The target was phage protein GP46, from Bacteroidota.

Target sequence: MRYLVIDAAMSGTGIRNKYEGGYINPEDLSLSLAIRQRLNAWLSKYENEHYNNFADDNIINELDQEGKEIALMIKSELMVVKIEYFSDARLTTEII

Starting minibinder sequence: MSLEEFLSQKGLREKEEWLVKYIGRRLALLAEQVEAGKLDRTDVRTIARNIIEAMEKLARVIAEIAQ

Computed backbone of the complex, before any changes:
Amino acid sequence: MRYLVIDAAMSGTGIRNKYEGGYINPEDLSLSLAIRQRLNAWLSKYENEHYNNFADDNIINELDQEGKEIALMIKSELMVVKIEYFSDARLTTEII
Amino acid sequence: MSLEEFLSQKGLREKEEWLVKYIGRRLALLAEQVEAGKLDRTDVRTIARNIIEAMEKLARVIAEIAQ
């Protein structure tokens, strides 16, 4: 069983191994185009907020909520996985 | 790369200032979460790598200013 972390860390793919470490290319997980497109758009929005110094808590909350939704979509599509969501803005973890 | 594009819009001293502030904030938050015992080893490594990459960019900016 894979154990994945969904995060928006800069230079990452959005998906990394929990214990082994390292980012995974979403295409290598055979994730649907819809999920890959949403993940990429989310990563871009999250990265732009880094440049704004995470000044707006409401935007952070919205971005982290979207990240959890994407994590749920990935879990549903892969079925036999454990997933955590990691907030890059707050450095906090939530089990999905 | 989006960070490189963002930084390319800045002069050297502005790049230096932004990078110093970014590194300081991220390291302070990382230290807090490590102290609280809230992060696993790979979480720490992931954030630390981002900070190290930012420090490498800062070093290049400092070298460029010195020229």
């Amino acid at each position: 069983m894979r154990y994945l972390v969904i995060d928006a860390a800069m230079s990452g793919t959005g998906i990394r191994n929990k214990y082994e470490g390292g980012y995974i290319n979403p295409e290598d997980l055979s994730l649907s185009l819809a999920i890959r497109q949403r993940l990429n758009a989310w990563l871009s929005k999250y990265e732009n907020e880094h440049y704004n110094n995470f000044a707006d808590d409401n935007i952070i909350n919205e971005l982290d909520q979207e990240g959890k939704e994407i994590a749920l979509m990935i879990k549903s599509e892969l079925m036999v996985v454990k997933i955590e969501y990691f907030s890059d803005a707050r450095l906090t973890t939530e089990i999905i | 790369m989006s960070l490189e594009e963002f930084l390319s819009q800045k002069g050297l001293r502005e790049k230096e200032e932004w990078l110093v502030k970014y590194i300081g904030r991220r390291l302070a938050l990382l230290a807090e979460q490590v102290e609280a015992g809230k992060l696993d080893r790979t979480d720490v490594r992931t954030i630390a790598r981002n900070i190290i990459e930012a420090m490498e960019k800062l070093a290049r900016v400092i070298a460029e200013i010195a020229q």

All structures and outcomes here came from a prediction model, and none was measured in an assay.

## Design 1: M55A

Binder M55, in helix 3, had no consistent contact with the target. Its replacement by alanine was predicted to be neutral. A55 made no lasting contact either, so the long side chain appeared dispensable. The starting design remained the current lead.

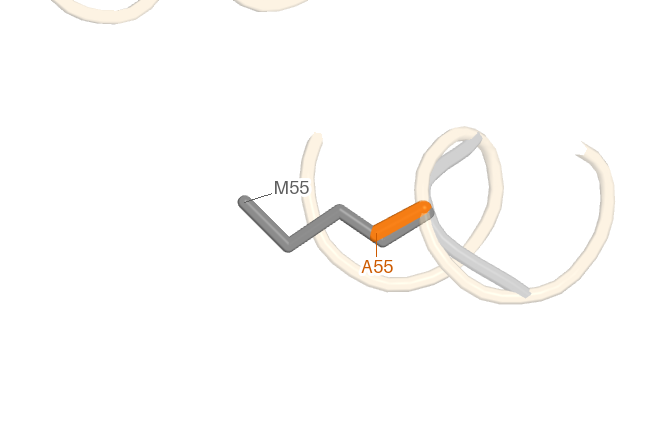
M55A, with no target residue near enough to draw; close-ups show the old side chain in gray, the new one in orange and target residues in blue. The close-ups each come from a single predicted structure, whose polar contacts are dashed; the text goes by what most predictions agree on, which may be fewer bonds.

## Design 2: R25Q

In helix 2, binder R25 lay against target N53 and hydrogen-bonded to it. With glutamine there, the design ranked about level with the current lead and was not kept. Q25 preserved the hydrogen bond, which needs no charge, while binder K21 took up the packing against N53.

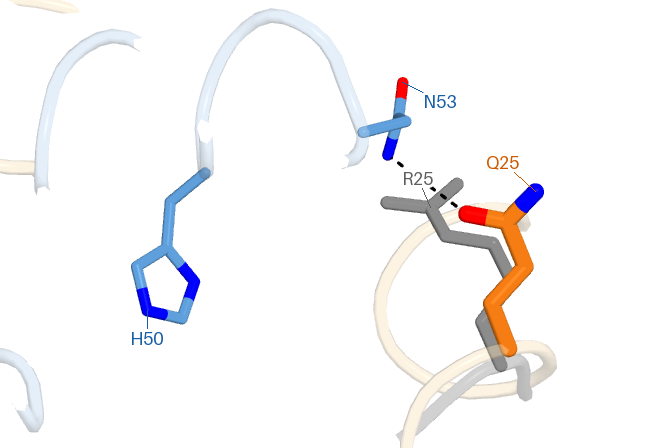
R25Q, with target H50 and N53.

## Design 3: D43Y

Binder D43, in helix 3, formed salt bridges with target R16 and K18 and rested against F86. Tyrosine was predicted to destabilize the complex severely. The model could not place this binder reliably, so its contacts were unknown. Losing the charge pairing and adding a bulky ring could both have contributed.

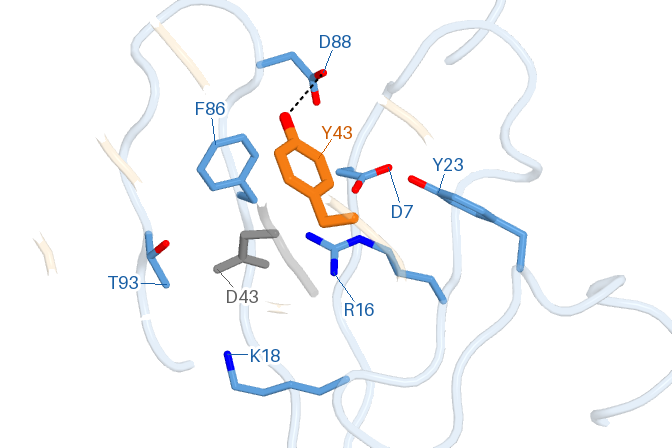
D43Y, with target residues including R16, K18 and F86.

## Design 4: Q33R

From helix 2, binder Q33 hydrogen-bonded to the backbone of target L91. Arginine made no appreciable difference to the ranking and was not adopted. R33 bonded to the backbone of target R90 instead, apparently an even trade.

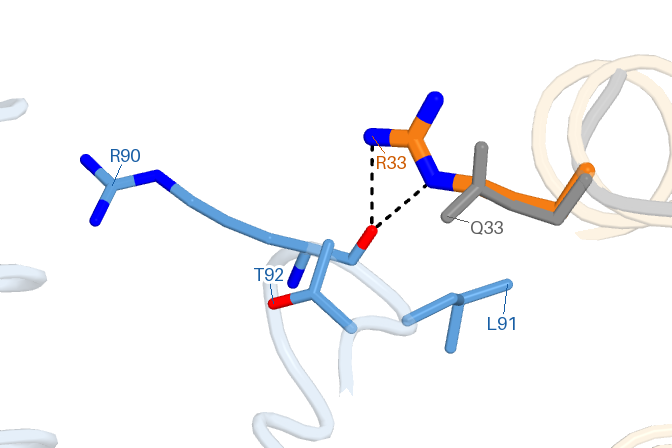
Q33R, with target R90, L91 and T92.

## Design 5: I47N

Binder I47, in helix 3, packed against the hydrophobic side chains of target F86 and L91. The asparagine design ranked far worse. N47 only grazed L91, and binder D40 and T42 lost their contacts with target K18. A small polar amide was probably a poor cover for this nonpolar patch, and new hydrogen bonds elsewhere did not compensate.

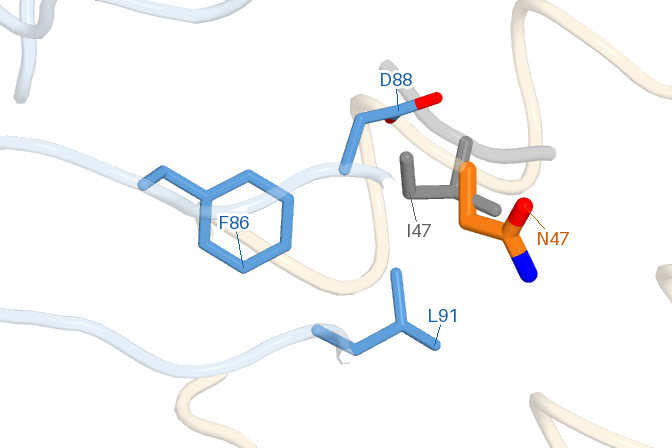
I47N, with target F86, D88 and L91.

## Design 6: R26D

Binder R26, in helix 2, leaned on target H50 and engaged D88 through a salt bridge and a hydrogen bond to its backbone. Aspartate was predicted to be strongly deleterious. D26 lost these interactions and merely brushed target L91, while binder L39 and D40 came away from target F86 and K18. Bringing a negative charge near D88 was a likely cause, although this design could not separate that from the loss of arginine.

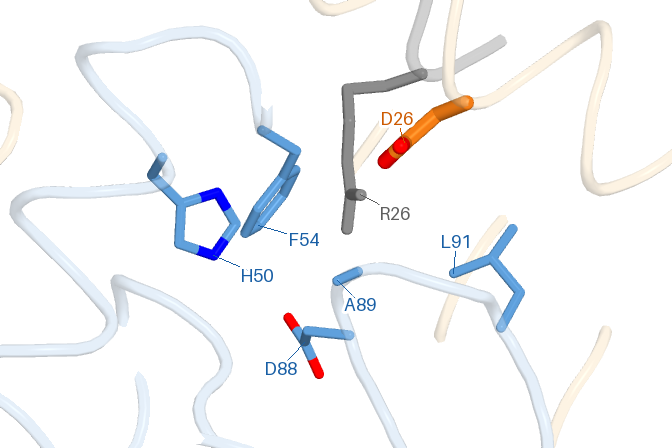
R26D, with target H50, F54, D88, A89 and L91.

## Design 7: A54V

Binder A54, in helix 3, made no regular contact with the target. Valine was predicted to stabilize the complex, and this design became the current lead.

V54 touched target M10 only lightly, but other contacts shifted. Binder Y22 gained a hydrogen bond to target H50, and binder R26 packed against target D88 instead of H50. Binder N50 lost its hydrogen bond to the backbone of target M10, and binder D43 sat near the like-charged target E84. The larger nonpolar side chain may have helped by adjusting how the helices sat, since its own contact seemed too faint to explain the gain.

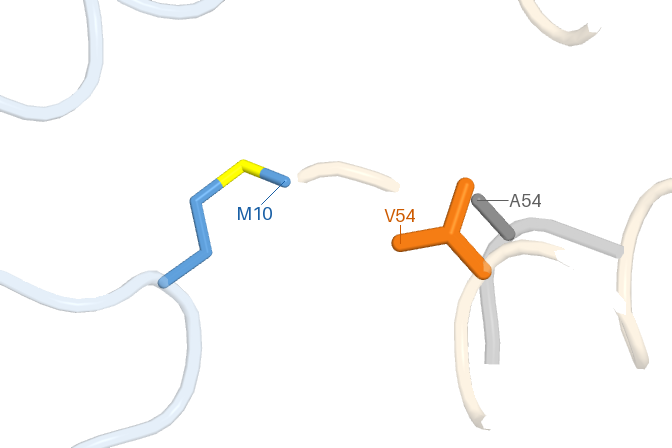
A54V, with target M10.

## Design 8: L3A

In helix 1, binder L3 packed against target Y51 and hydrogen-bonded to it through its own backbone. With alanine, the design ranked worse than the current lead. A3 still made both contacts and added a backbone hydrogen bond to target E47. No lost contact explained the drop, though a methyl group would cover less of the aromatic ring than leucine did.

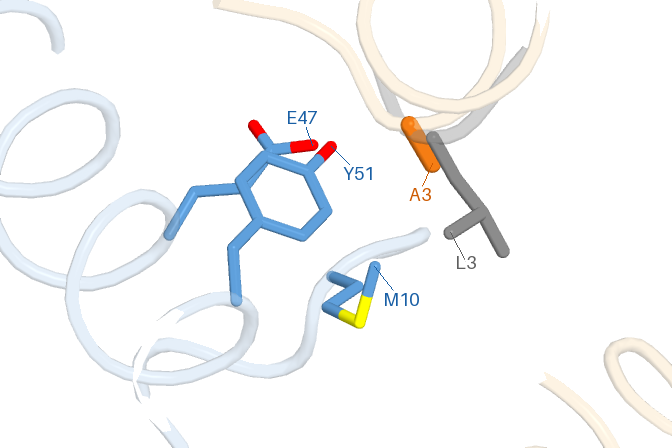
L3A, with target M10, E47 and Y51.

## Design 9: Y22H

Binder Y22, in helix 2, lay against target M10 and H50 and hydrogen-bonded to H50. Its replacement by histidine was predicted to destabilize the complex greatly. H22 stayed against H50 but lost the hydrogen bond and the M10 contact, and binder L3 no longer packed on target Y51. The smaller, more polar ring probably could not span M10 and H50 as tyrosine had.

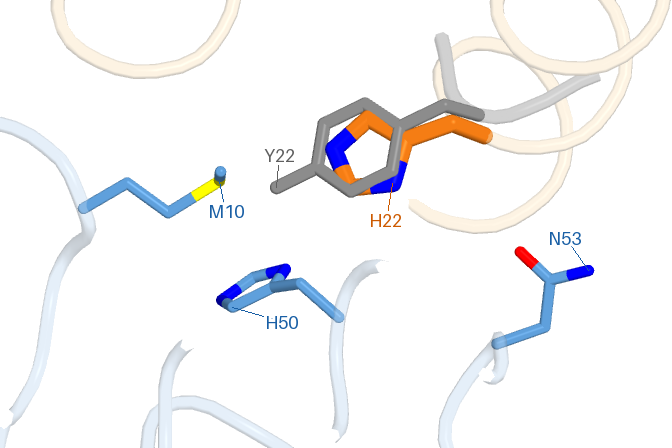
Y22H, with target M10, H50 and N53.

## Design 10: L39F

From the loop between helices 2 and 3, binder L39 rested on target F86. Phenylalanine was predicted to be deleterious, even though F39 reached target L91 as well as F86. The contacts did not account for this result; the rigid ring may have fitted the space less comfortably than leucine.

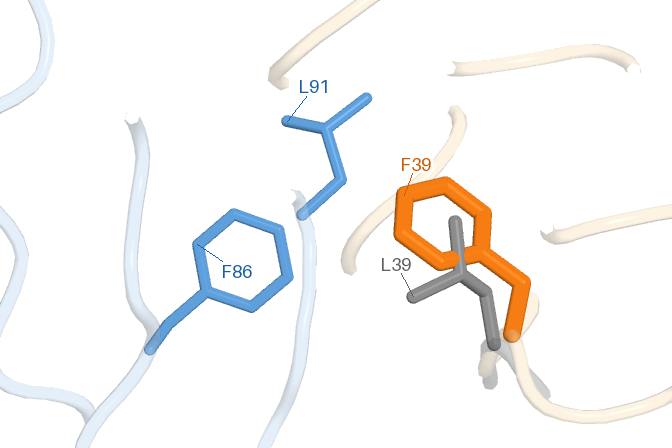
L39F, with target F86 and L91.

## Design 11: W18R

Binder W18, in helix 2, packed against target Y51 and hydrogen-bonded to its backbone. Arginine ranked much worse. R18 gave up both interactions for a hydrogen bond to target N52, and binder L30 lost contact with target L91. A flexible, charged chain was probably no substitute for the indole, which combines a broad nonpolar face with a hydrogen-bond donor.

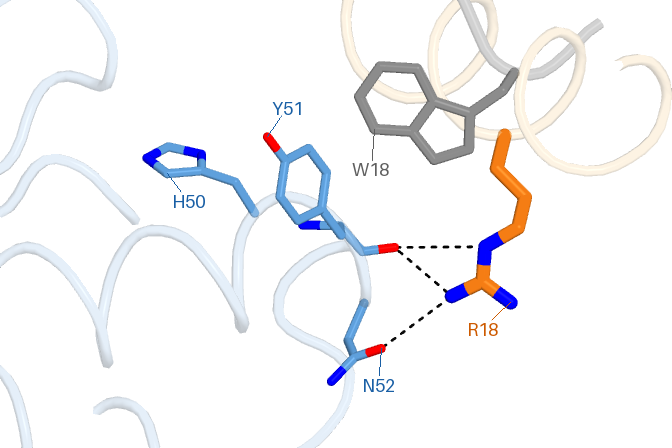
W18R, with target H50, Y51 and N52.

## Design 12: L30F

In the current lead, binder L30 of helix 2 sat against target L91. The phenylalanine replacement was predicted to be neutral and was not carried forward. F30 made only glancing contact with L91, suggesting that close packing from this position mattered little.

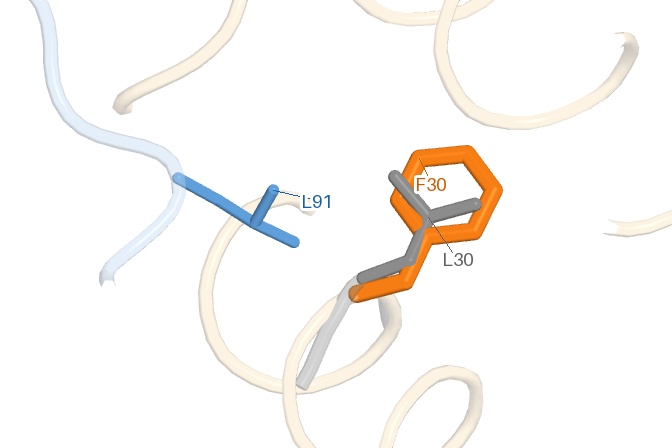
L30F, with target L91.

## Design 13: D43M

Binder D43 still paired with target R16 and K18 and touched F86, with the negative E84 nearby. Methionine was predicted to be highly deleterious. M43 packed against target V5, R16 and F86, but the salt bridges were gone. Both a ring and a flexible chain had now fared badly here, pointing to the negative charge as the important feature despite the proximity of E84.

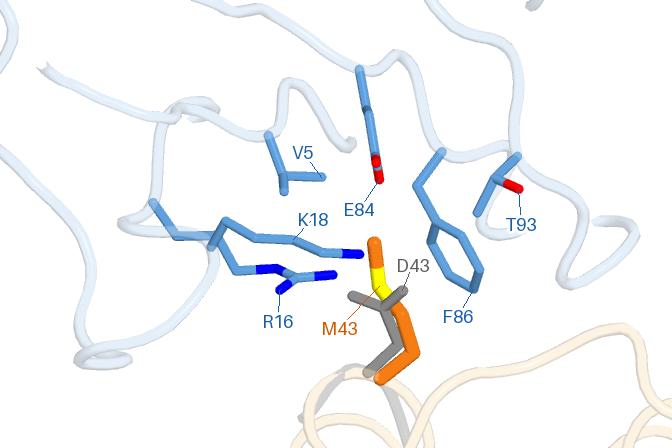
D43M, with target residues including V5, R16, K18 and F86.

## Design 14: T46D

Binder T46, in helix 3, packed against target R16 and Y23. Replacing it with aspartate was predicted to destabilize the complex. D46 formed a salt bridge with R16 but lost the packing on both residues. Because binder D43 already paired with R16, another carboxylate may have added too little to offset that loss and the cost of shedding its surrounding water.

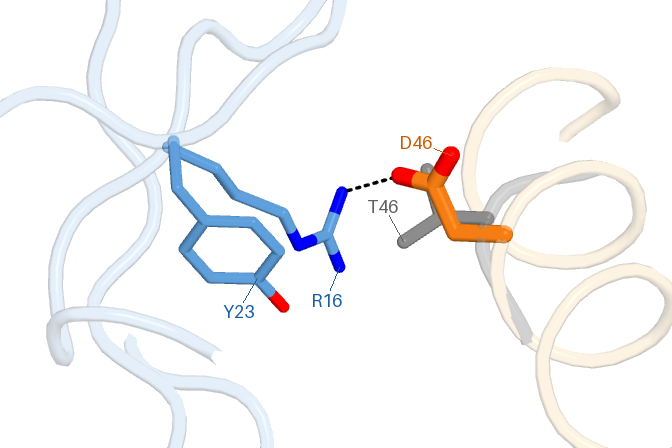
T46D, with target R16 and Y23.

## Design 15: L3N

Binder L3, with its side chain and backbone both engaging target Y51, was replaced by asparagine. This design ranked below the current lead. N3 still lay against Y51, but the backbone hydrogen bonds to that residue from binder positions 1 and 3 disappeared. Together with L3A, this suggested that the position needed a side chain both sizeable and nonpolar.

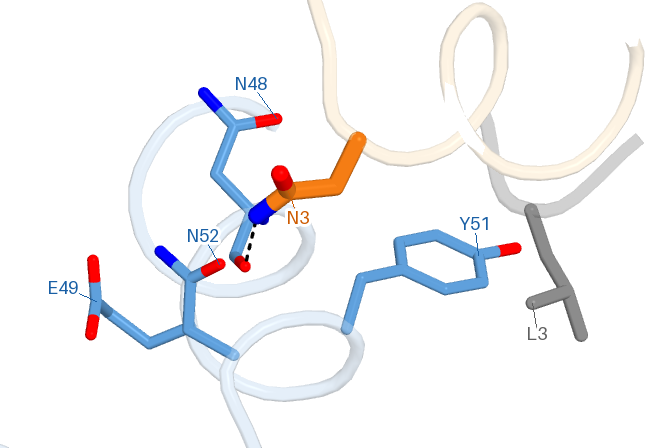
L3N, with the old binder laid onto the new pose and target N48, E49, Y51 and N52 drawn.

## Design 16: R26Q

In the current lead, binder R26 packed against target D88, formed a salt bridge with it and hydrogen-bonded to its backbone. Glutamine left the ranking essentially unchanged, and R26 was retained. Q26 only skimmed target F54, D88 and L91, while binder R25 gained a hydrogen bond to the backbone of target A89. The salt bridge thus seemed dispensable, and the earlier R26D penalty more likely came from aspartate's negative charge or short reach.

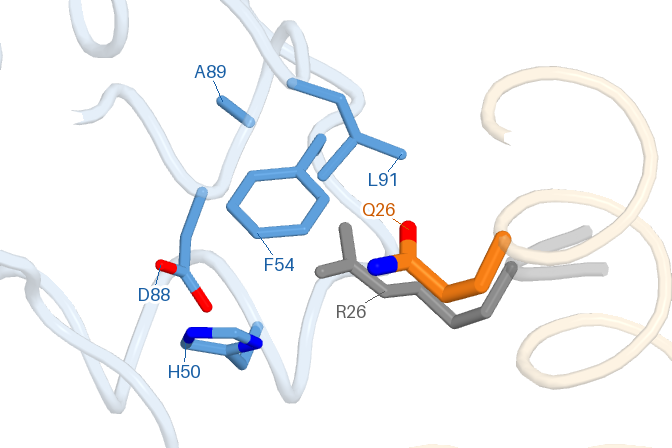
R26Q, with target H50, F54, D88, A89 and L91.

## Design 17: R25Q

With V54 in place, binder R25 lay against target N53 and F54. Glutamine was predicted to be beneficial, and this design became the current lead. Q25 packed against N53 alone, so no new contact explained the improvement. The same replacement had been neutral in the starting design, suggesting that its effect depended on the arrangement that came with V54.

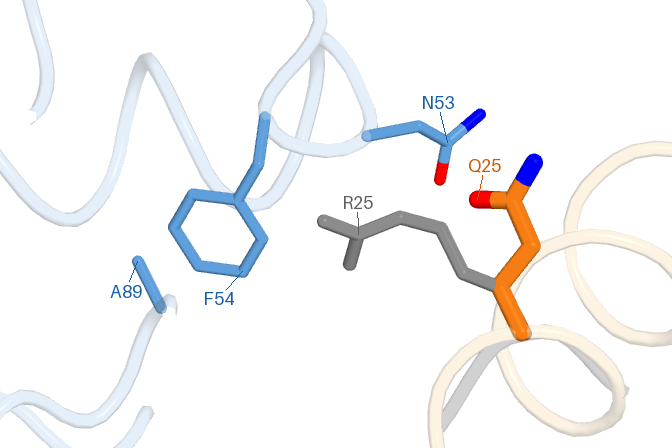
R25Q, with target N53, F54 and A89.

## The final design

The best design overall carried A54V and R25Q. It ranked better than the starting design, and its interface was predicted with confidence.

Final sequence: MSLEEFLSQKGLREKEEWLVKYIGQRLALLAEQVEAGKLDRTDVRTIARNIIEVMEKLARVIAEIAQ

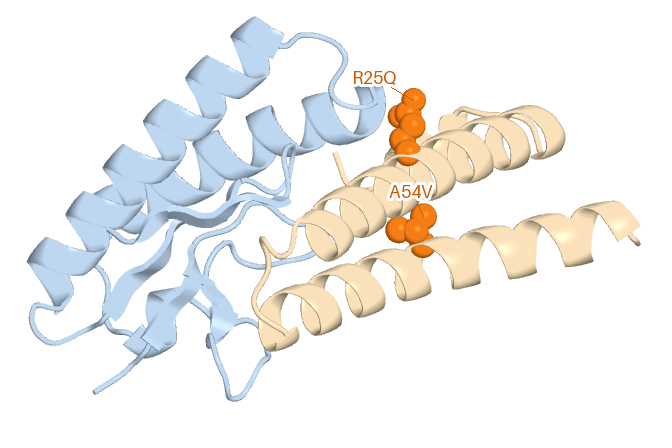
The final complex, with the target in pale blue, the binder in pale orange and the side chains that differ from the start as orange spheres.

## What the predictions favored

The interface depended most on binder W18, Y22, D43 and I47. The predictions favored large aromatic side chains able to donate a hydrogen bond at positions 18 and 22, with tryptophan against target Y51 and tyrosine across M10 and H50. They also favored a carboxylate at binder position 43 to meet target R16 and K18, and a branched hydrophobic side chain at 47 to cover target F86 and L91.

Around these, the preferred binder residues were leucine at 3 against target Y51, leucine at 39 against F86, and threonine at 46 against R16. Valine was favored over alanine at binder position 54, near target M10, and with it glutamine over arginine at 25. Binder positions 30, 33 and 55 tolerated the replacements tried, and 26 accepted either arginine or glutamine.

The predictions argued against aspartate at binder position 26 near target D88, removing the charge at 43, and putting smaller or more polar side chains on the target's hydrophobic patches. Extra contacts were no guarantee of a gain, as both the wider packing of F39 and the new salt bridge of D46 came with worse rankings.